Biochemist: The target is a DUF2141 domain-containing protein from Flavobacteriaceae, possibly a single domain of the full protein.

Target sequence: MKTLSIIAATLLMSFITNAQNKGDLIISFEDLENSKGEIYIALYEKDNFLRQPTKTNILEVKADNNQVTLNDVTYGEYAISVFQDLNGNKQFDMKDNQMPAEPWAMSGNVNPMQMPTWNDAKFTFDTASKTIPLKL

Our starting point is a helical minibinder of 70 residues: DDDDEVEIFAEAFRLLRKFLLLVIRGDPESAREFARKVIRYLERRLRKVRNERVRRFIRSFIEFLRSFLQ

The predicted pose of the binder on its target:
Amino acid sequence: MKTLSIIAATLLMSFITNAQNKGDLIISFEDLENSKGEIYIALYEKDNFLRQPTKTNILEVKADNNQVTLNDVTYGEYAISVFQDLNGNKQFDMKDNQMPAEPWAMSGNVNPMQMPTWNDAKFTFDTASKTIPLKL
Amino acid sequence: DDDDEVEIFAEAFRLLRKFLLLVIRGDPESAREFARKVIRYLERRLRKVRNERVRRFIRSFIEFLRSFLQ
């Protein structure tokens, strides 16, 4: 009986130490164009890259607000995609498409002439706090 | 020609951006409906595109959207 209790306590201690493998991921925006609208932030892992994100957030653009913090992010490899929605457009007419006016960006160093890839977009998050600067 | 390539890339990236925004806002039914429309559009566009780099991008994007619908 005592031996089983010691094993259970040891396994529980392992869980506790693994819970400290999380931190704050800060996305900062350089030179925000158009001080209006909302910025949608998506955090991806490899298996959901450009699909349903692991985390999302929205930043309401204001004169004094150029960053967003994603709390409680487990250490690992991620990619970030950001989109500024200037008009709140929820419907899309294929015939009325004009040149895009709405900025978007991605972490890493992606080739703009091809579909974004995980390997080009990914970064490692392994600290209590990390800032990812993006330019829209 | 080069101007057509730039315009087609711009269209495709705008469509990709809109699709991803629909997914991010948590509206997967709208994202699926939009993906189906984009696939039909890109298939028509692909028939008229001769530049192999543009064709490869469009096929890659169609495959991405189809995999989302699976």
């Amino acid at each position: 009986m005592k031996t089983l209790s010691i094993i259970a306590a040891t396994l529980l201690m392992s869980f506790i130490t693994n819970a400290q493998n999380k931190g704050d991921l800060i996305i900062s925006f350089e030179d925000l164009e158009n001080s209006k609208g909302e910025i949608y932030i998506a955090l991806y892992e490899k298996d959901n890259f450009l699909r349903q994100p692991t985390k999302t957030n929205i930043l309401e653009v204001k004169a004094d607000n150029n960053q967003v913090t994603l709390n409680d992010v487990t250490y690992g490899e991620y990619a970030i995609s950001v989109f500024q929605d200037l008009n709140g457009n929820k419907q899309f007419d294929m015939k009325d498409n004009q040149m895009p006016a709405e900025p978007w960006a991605m972490s890493g160093n992606v080739n703009p002439m091809q579909m974004p890839t995980w390997n080009d977009a990914k970064f490692t998050f392994d600290t209590a706090s990390k800032t990812i600067p993006l330019k829209l | 020609d080069d101007d057509d390539e730039v315009e087609i890339f711009a269209e495709a990236f705008r469509l990709l951006r809109k699709f991803l925004l629909l997914v991010i806002r948590g509206d997967p039914e709208s994202a699926r409906e939009f993906a189906r429309k984009v696939i039909r559009y890109l298939e028509r566009r692909l028939r008229k595109v001769r530049n192999e780099r543009v064709r490869r991008f469009i096929r890659s994007f169609i495959e991405f959207l189809r995999s989302f619908l699976q």

Where does it sit?

Structural biologist: On a surface of strands and loops that includes the target's aromatic Tyr40, Phe83, Phe92 and Trp104, hydrophobic Leu50, Met94, Met113 and Met115, and charged Arg51 and Glu102. Binder helix 1 makes most of the contacts, followed by helix 3. Every structure and outcome here is a computer prediction, not a measurement.

Biochemist: With the starting design as our baseline, does S60W leave binding unchanged?

Structural biologist: No, predicted binding drops sharply. Ser60, on binder helix 3, only grazes the target's Met115. With tryptophan there, the binder cannot be placed reliably. The large ring may not fit, but there are no dependable contacts to confirm that.

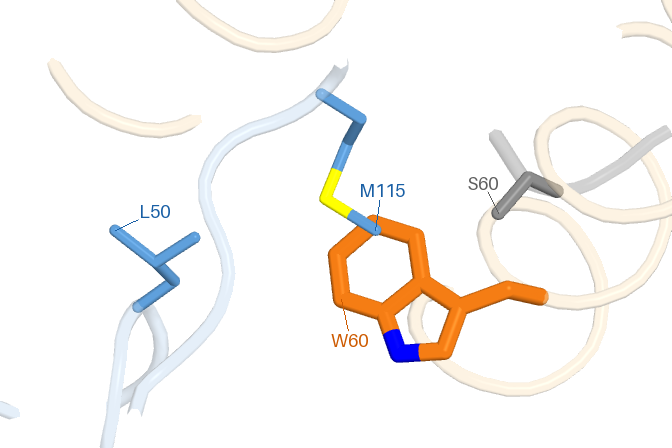
S60W near the target's Leu50 and Met115, with the old side chain gray, the new one orange and target residues blue. These views use one predicted model apiece and draw its polar contacts as dashes; only those that persist from model to model count as bonds in the text.

Biochemist: Do E5D and K18E together strengthen binding?

Structural biologist: No, computed binding stays about the same. Both are on helix 1, where position 5 has no lasting target contact before or after. Glu18 rests against the target's Phe92 as lysine did, and its negative charge near the target's Glu102 appears tolerated.

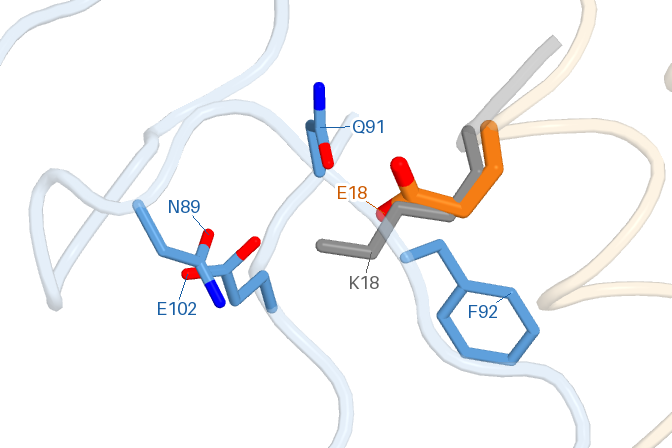
K18E with the target's Asn89, Gln91, Phe92 and Glu102.

Biochemist: Would F68Y help or hurt the interaction?

Structural biologist: Neither, really, in the prediction. Either ring, near the end of helix 3, just brushes the target's Arg51, so the added hydroxyl seems to have little to do.

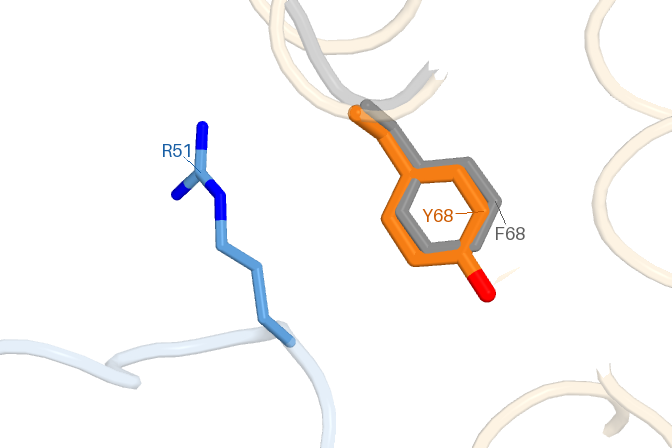
F68Y beside the target's Arg51.

Biochemist: Does S60D leave binding unchanged?

Structural biologist: Yes, predicted binding is essentially unchanged. Aspartate skims the target's Met115 as serine did. Elsewhere, binder Arg25 comes near the like charge of the target's Lys90. Set beside tryptophan, this suggests position 60 accepts charge more readily than bulk.

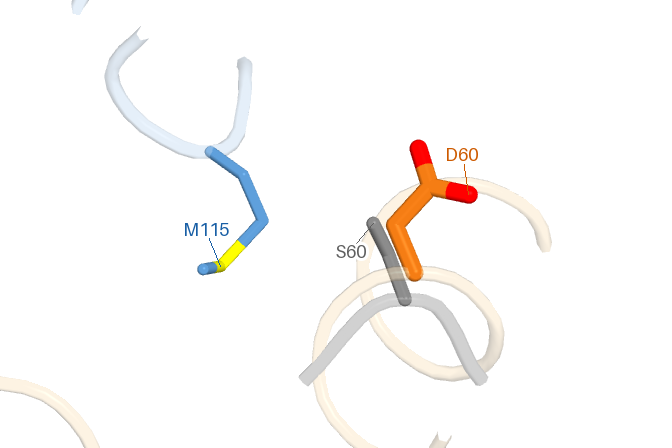
S60D beside the target's Met115.

Biochemist: Does combining L15R and R17H on helix 1 strengthen binding?

Structural biologist: No, modelled binding gets weaker. Leu15 lies against the target's Phe92 and Met94, whereas Arg15 contacts Met99 and hydrogen-bonds to the Asp96 backbone. Binder Arg17 lies along the target's Phe83 and Trp104 and forms a salt bridge with Glu102. The shorter histidine keeps only Phe83 and adds a hydrogen bond to Ser81.

The whole binder shifts, separating its Leu16 from the target's Met115 and its Leu20 from Leu50. The new hydrogen bonds apparently don't repay the losses, though either substitution could be responsible.

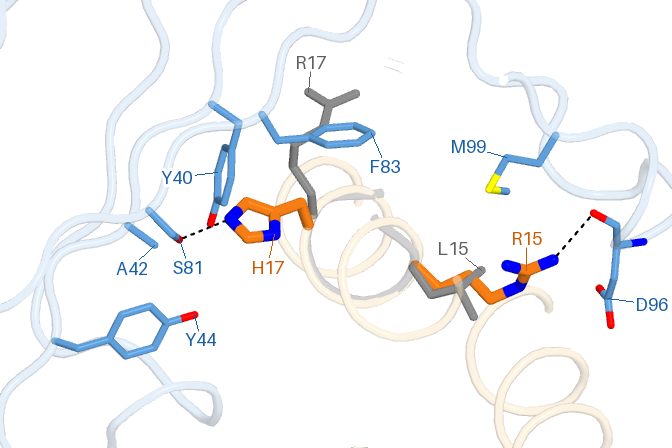
R17H and L15R, with the old binder laid onto the new pose, among the target's Ser81, Phe83, Asp96 and Met99.

Biochemist: Would F34W help or hurt?

Structural biologist: Neither, by the prediction. Phe34, on helix 2, hardly reaches the target's Phe92 and Met94. The larger tryptophan settles against both, and binder Phe13 picks up the target's Pro116. The contacts don't explain why this brings no gain.

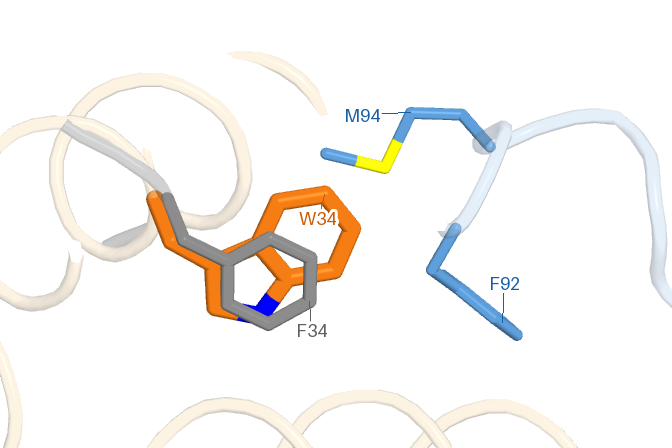
F34W with the target's Phe92 and Met94.

Biochemist: Does R25F leave binding unchanged?

Structural biologist: No, predicted binding goes up. Arg25, on helix 1, touches the target's Tyr40 and forms a salt bridge with Asp85. Phenylalanine gives up that bridge but nestles against Tyr40, Thr56 and Phe92. Nearby, binder Leu21 and Ile24 leave Tyr40, and Ile24 trades Ala42 for Pro53. A ring among aromatic neighbours probably outweighs the charge pair, since surface salt bridges compete with water. R25F joins the baseline.

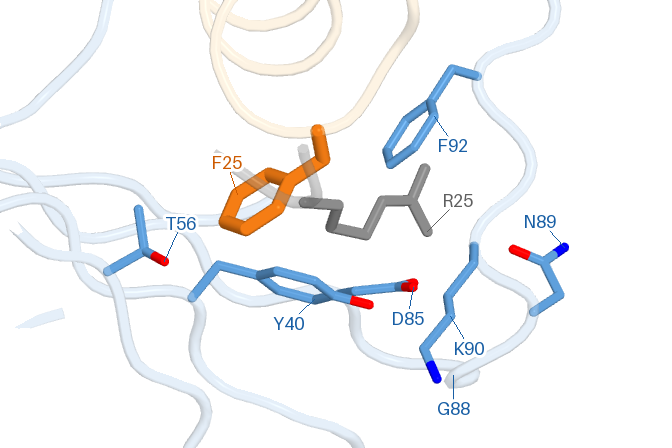
R25F among the target's Tyr40, Thr56, Asp85 and Phe92.

Biochemist: Do R17E and F61Y strengthen binding over that baseline?

Structural biologist: No, computed binding gets much weaker. Glu17 still touches the target's Phe83 and Trp104, but loses arginine's salt bridge to Glu102 and its hydrogen bonds to the Gln84 and Glu102 backbones. On helix 3, Tyr61 contacts the target's Met115 as phenylalanine did, while binder Ser60 loses it. I suspect the charge reversal, because glutamate cannot donate to backbone carbonyls or pair with another acid, but the pair doesn't isolate it.

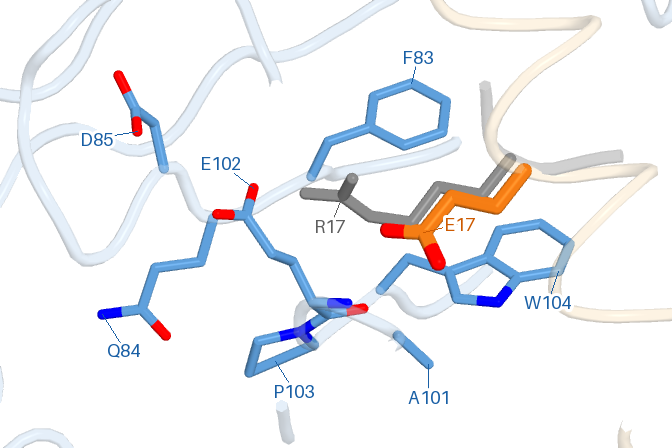
R17E with the target's Phe83, Gln84, Glu102 and Trp104.

Biochemist: Would L20A help or hurt?

Structural biologist: It is predicted to hurt. Leu20, on helix 1, spans the target's Leu50, Phe83 and Trp104, while alanine reaches only Phe83. Binder Phe25 also loses the target's Thr56. Trimming leucine probably leaves a hydrophobic gap, which new contacts elsewhere, including a backbone hydrogen bond from binder Phe64 to the target's Arg51, don't offset.

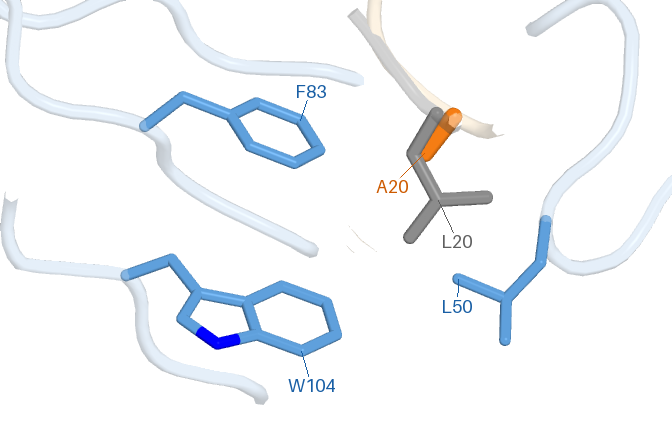
L20A facing the target's Leu50, Phe83 and Trp104.

Biochemist: Does L20Y leave binding unchanged?

Structural biologist: No, predicted binding falls steeply. Leucine's fit against that same patch gives way to a complex too uncertain to read. Taken with alanine, this suggests a space suited to a medium hydrophobic side chain, with tyrosine too large or too polar.

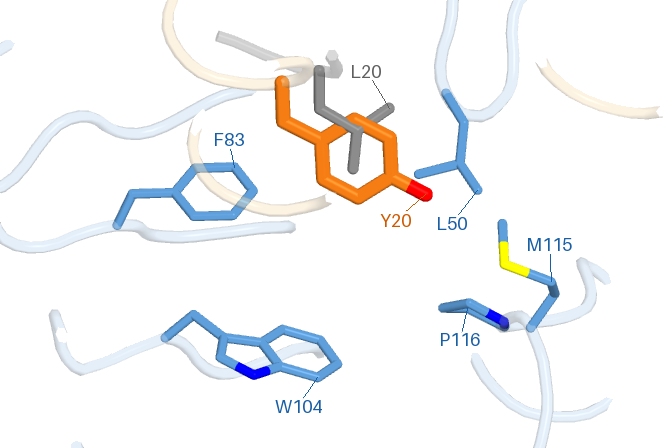
L20Y near the target's Leu50, Phe83, Trp104 and Met115.

Biochemist: Do K18R and R53K strengthen binding?

Structural biologist: No, modelled binding stays about level. In this baseline, binder Lys18 runs along the target's Phe92, Asp93 and Met94 and hydrogen-bonds to the Asp93 backbone. Arginine only grazes Gln91, Phe92 and Asp96. On helix 3, Lys53 loses arginine's faint contact with the target's Met113. As with the design carrying K18E, the implication is that position 18 is forgiving.

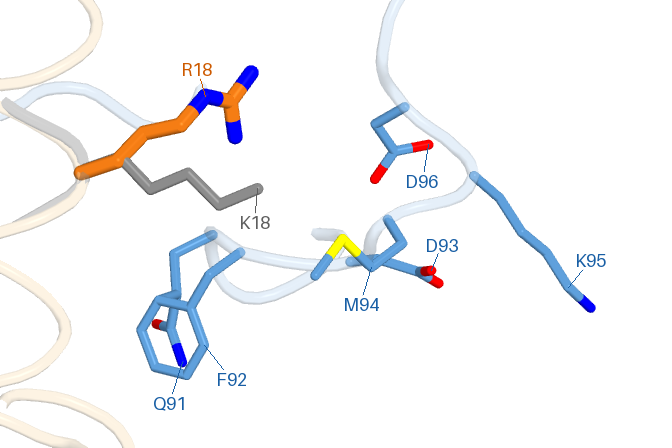
K18R along the target's Gln91, Phe92, Asp93, Met94 and Asp96.

Biochemist: Would F57K help or hurt?

Structural biologist: It is predicted to help. Phe57, on helix 3, contacts the target's Gln114 and Met115, and lysine keeps only Gln114. Meanwhile on helix 1, Glu5 gains the target's Met113, and Phe13 gains Gln114 and Pro116. Perhaps replacing a rigid ring with a flexible chain lets helix 1 sit closer to that loop. F57K is carried forward with R25F.

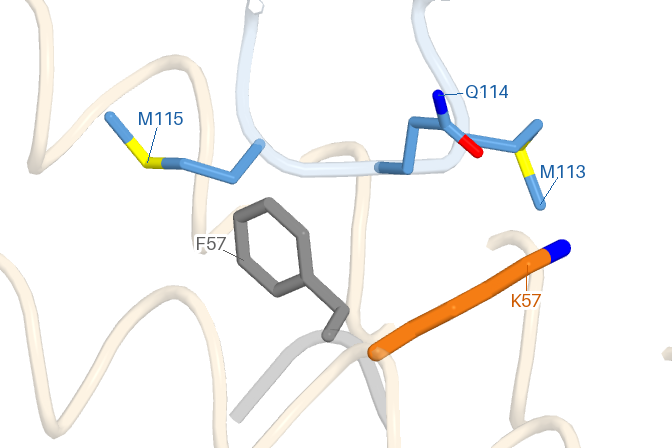
F57K beside the target's Met113, Gln114 and Met115.

Biochemist: Do I24S and F61M leave binding unchanged?

Structural biologist: No, computed binding goes down a long way. Ile24, on helix 1, touches the target's Pro53 and Phe83. Serine keeps Pro53 and hydrogen-bonds to Tyr44, but loses Phe83. Met61 retains the target's Met115 without phenylalanine's contact with Gln114.

The binder also moves: its Phe13 and Leu16 leave the target's Trp104, while its Arg14 and Lys18 hydrogen-bond to the target's backbone at Asn97 and Asp96. Polar contacts again seem a poor exchange for hydrophobic ones, though I can't divide the blame between the substitutions.

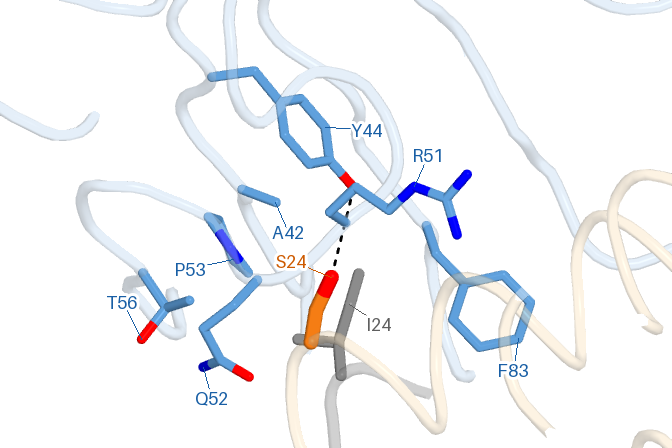
I24S with the target's Tyr44, Pro53 and Phe83.

Biochemist: Do E5I and L16M, both on helix 1, strengthen binding?

Structural biologist: No, predicted binding is far weaker. In the baseline, Glu5 touches the target's Met113, and Leu16 sits against Trp104, Met115 and Pro116. The new design has no trustworthy docked position. Branched leucine may fill that site better than flexible methionine, but E5I could equally contribute.

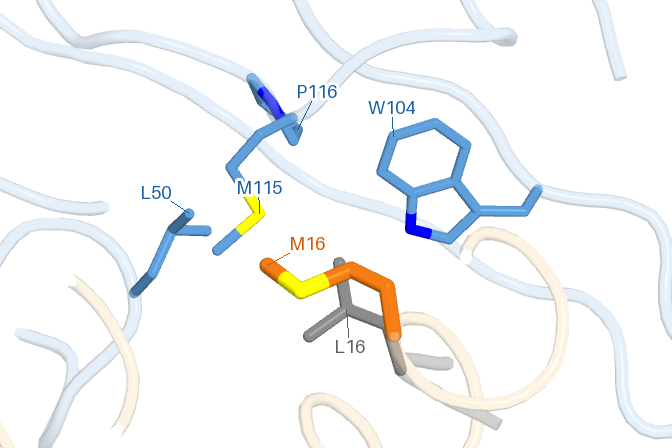
L16M near the target's Leu50, Trp104, Met115 and Pro116.

Biochemist: Would D2P with F64Y help or hurt?

Structural biologist: The pair is predicted to help. Position 2, at the start of helix 1, has no persistent target contact as either residue. On helix 3, Tyr64 keeps phenylalanine's contacts with the target's Leu50 and Met115 and adds a hydrogen bond to the Leu50 backbone. Gaining a polar contact without sacrificing packing is a plausible explanation, although proline can also suit the start of a helix, so neither gets sole credit. Both enter the baseline.

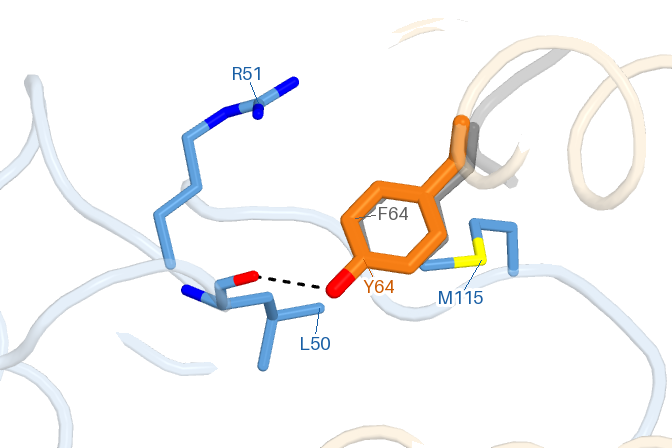
F64Y with the target's Leu50, Arg51 and Met115.

Biochemist: Does F9H leave binding unchanged?

Structural biologist: No, modelled binding drops greatly. Phe9, on helix 1, lies against the target's Met113. Histidine keeps that contact and adds a hydrogen bond to its backbone, but binder Lys57 and Phe61 both lose the target's Gln114. A smaller, more polar ring may support this loop less well, though the contacts only partly explain so large a drop.

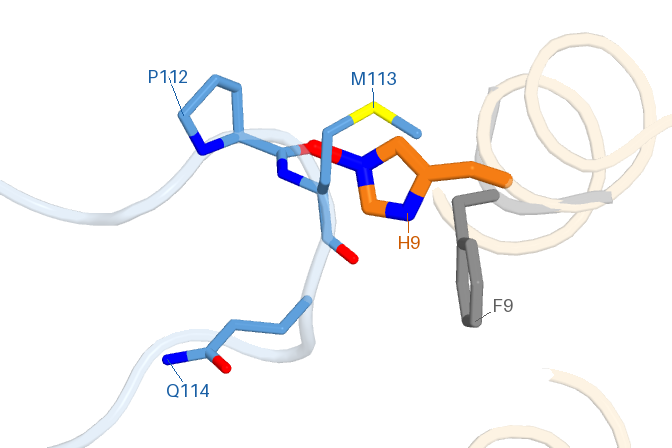
F9H beside the target's Pro112, Met113 and Gln114.

Biochemist: Which design is best overall?

Structural biologist: The one carrying D2P, R25F, F57K and F64Y. It is predicted to bind far better than the starting design, with a confidently modelled interface.

Its sequence is: DPDDEVEIFAEAFRLLRKFLLLVIFGDPESAREFARKVIRYLERRLRKVRNERVRRKIRSFIEYLRSFLQ

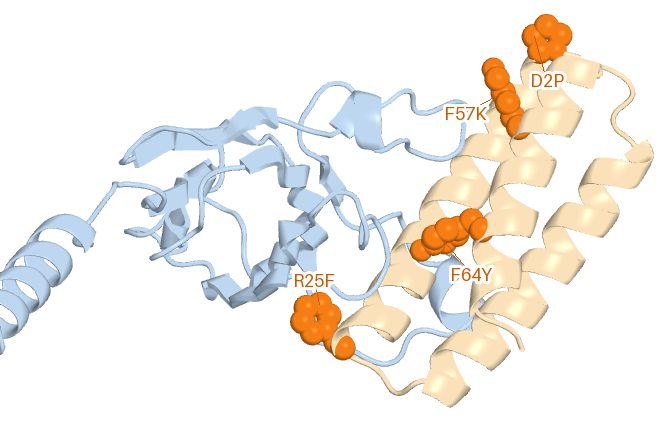
The whole final complex, with the target pale blue, the binder pale orange and side chains that differ from the start as orange spheres.

Biochemist: So what does this target want from a binder?

Structural biologist: The predictions favor a hydrophobic face on helix 1, with Leu20 against the target's Leu50, Phe83 and Trp104, Phe9 against Met113, and Phe25 by Tyr40. Binder Phe13, Leu15, Leu16 and Ile24 extend that face, and Arg17 supplies a long positive side chain for the target's Glu102. The case for keeping positions 15, 16, 17 and 24 rests on paired substitutions, and Phe13's on contacts alone.

On helix 3, they favor lysine over phenylalanine at 57 and, again from paired substitutions, Phe61 against the target's Met115 and Tyr64 reaching its Leu50 backbone. Binder positions 18, 34, 53 and 68 appear to tolerate the changes tried.

They argue against tryptophan at 60, against shrinking or enlarging Leu20, and against giving up hydrophobic packing for a hydrogen bond. The favored designs fit the target's nonpolar patches closely and add polar contacts where that fit is preserved.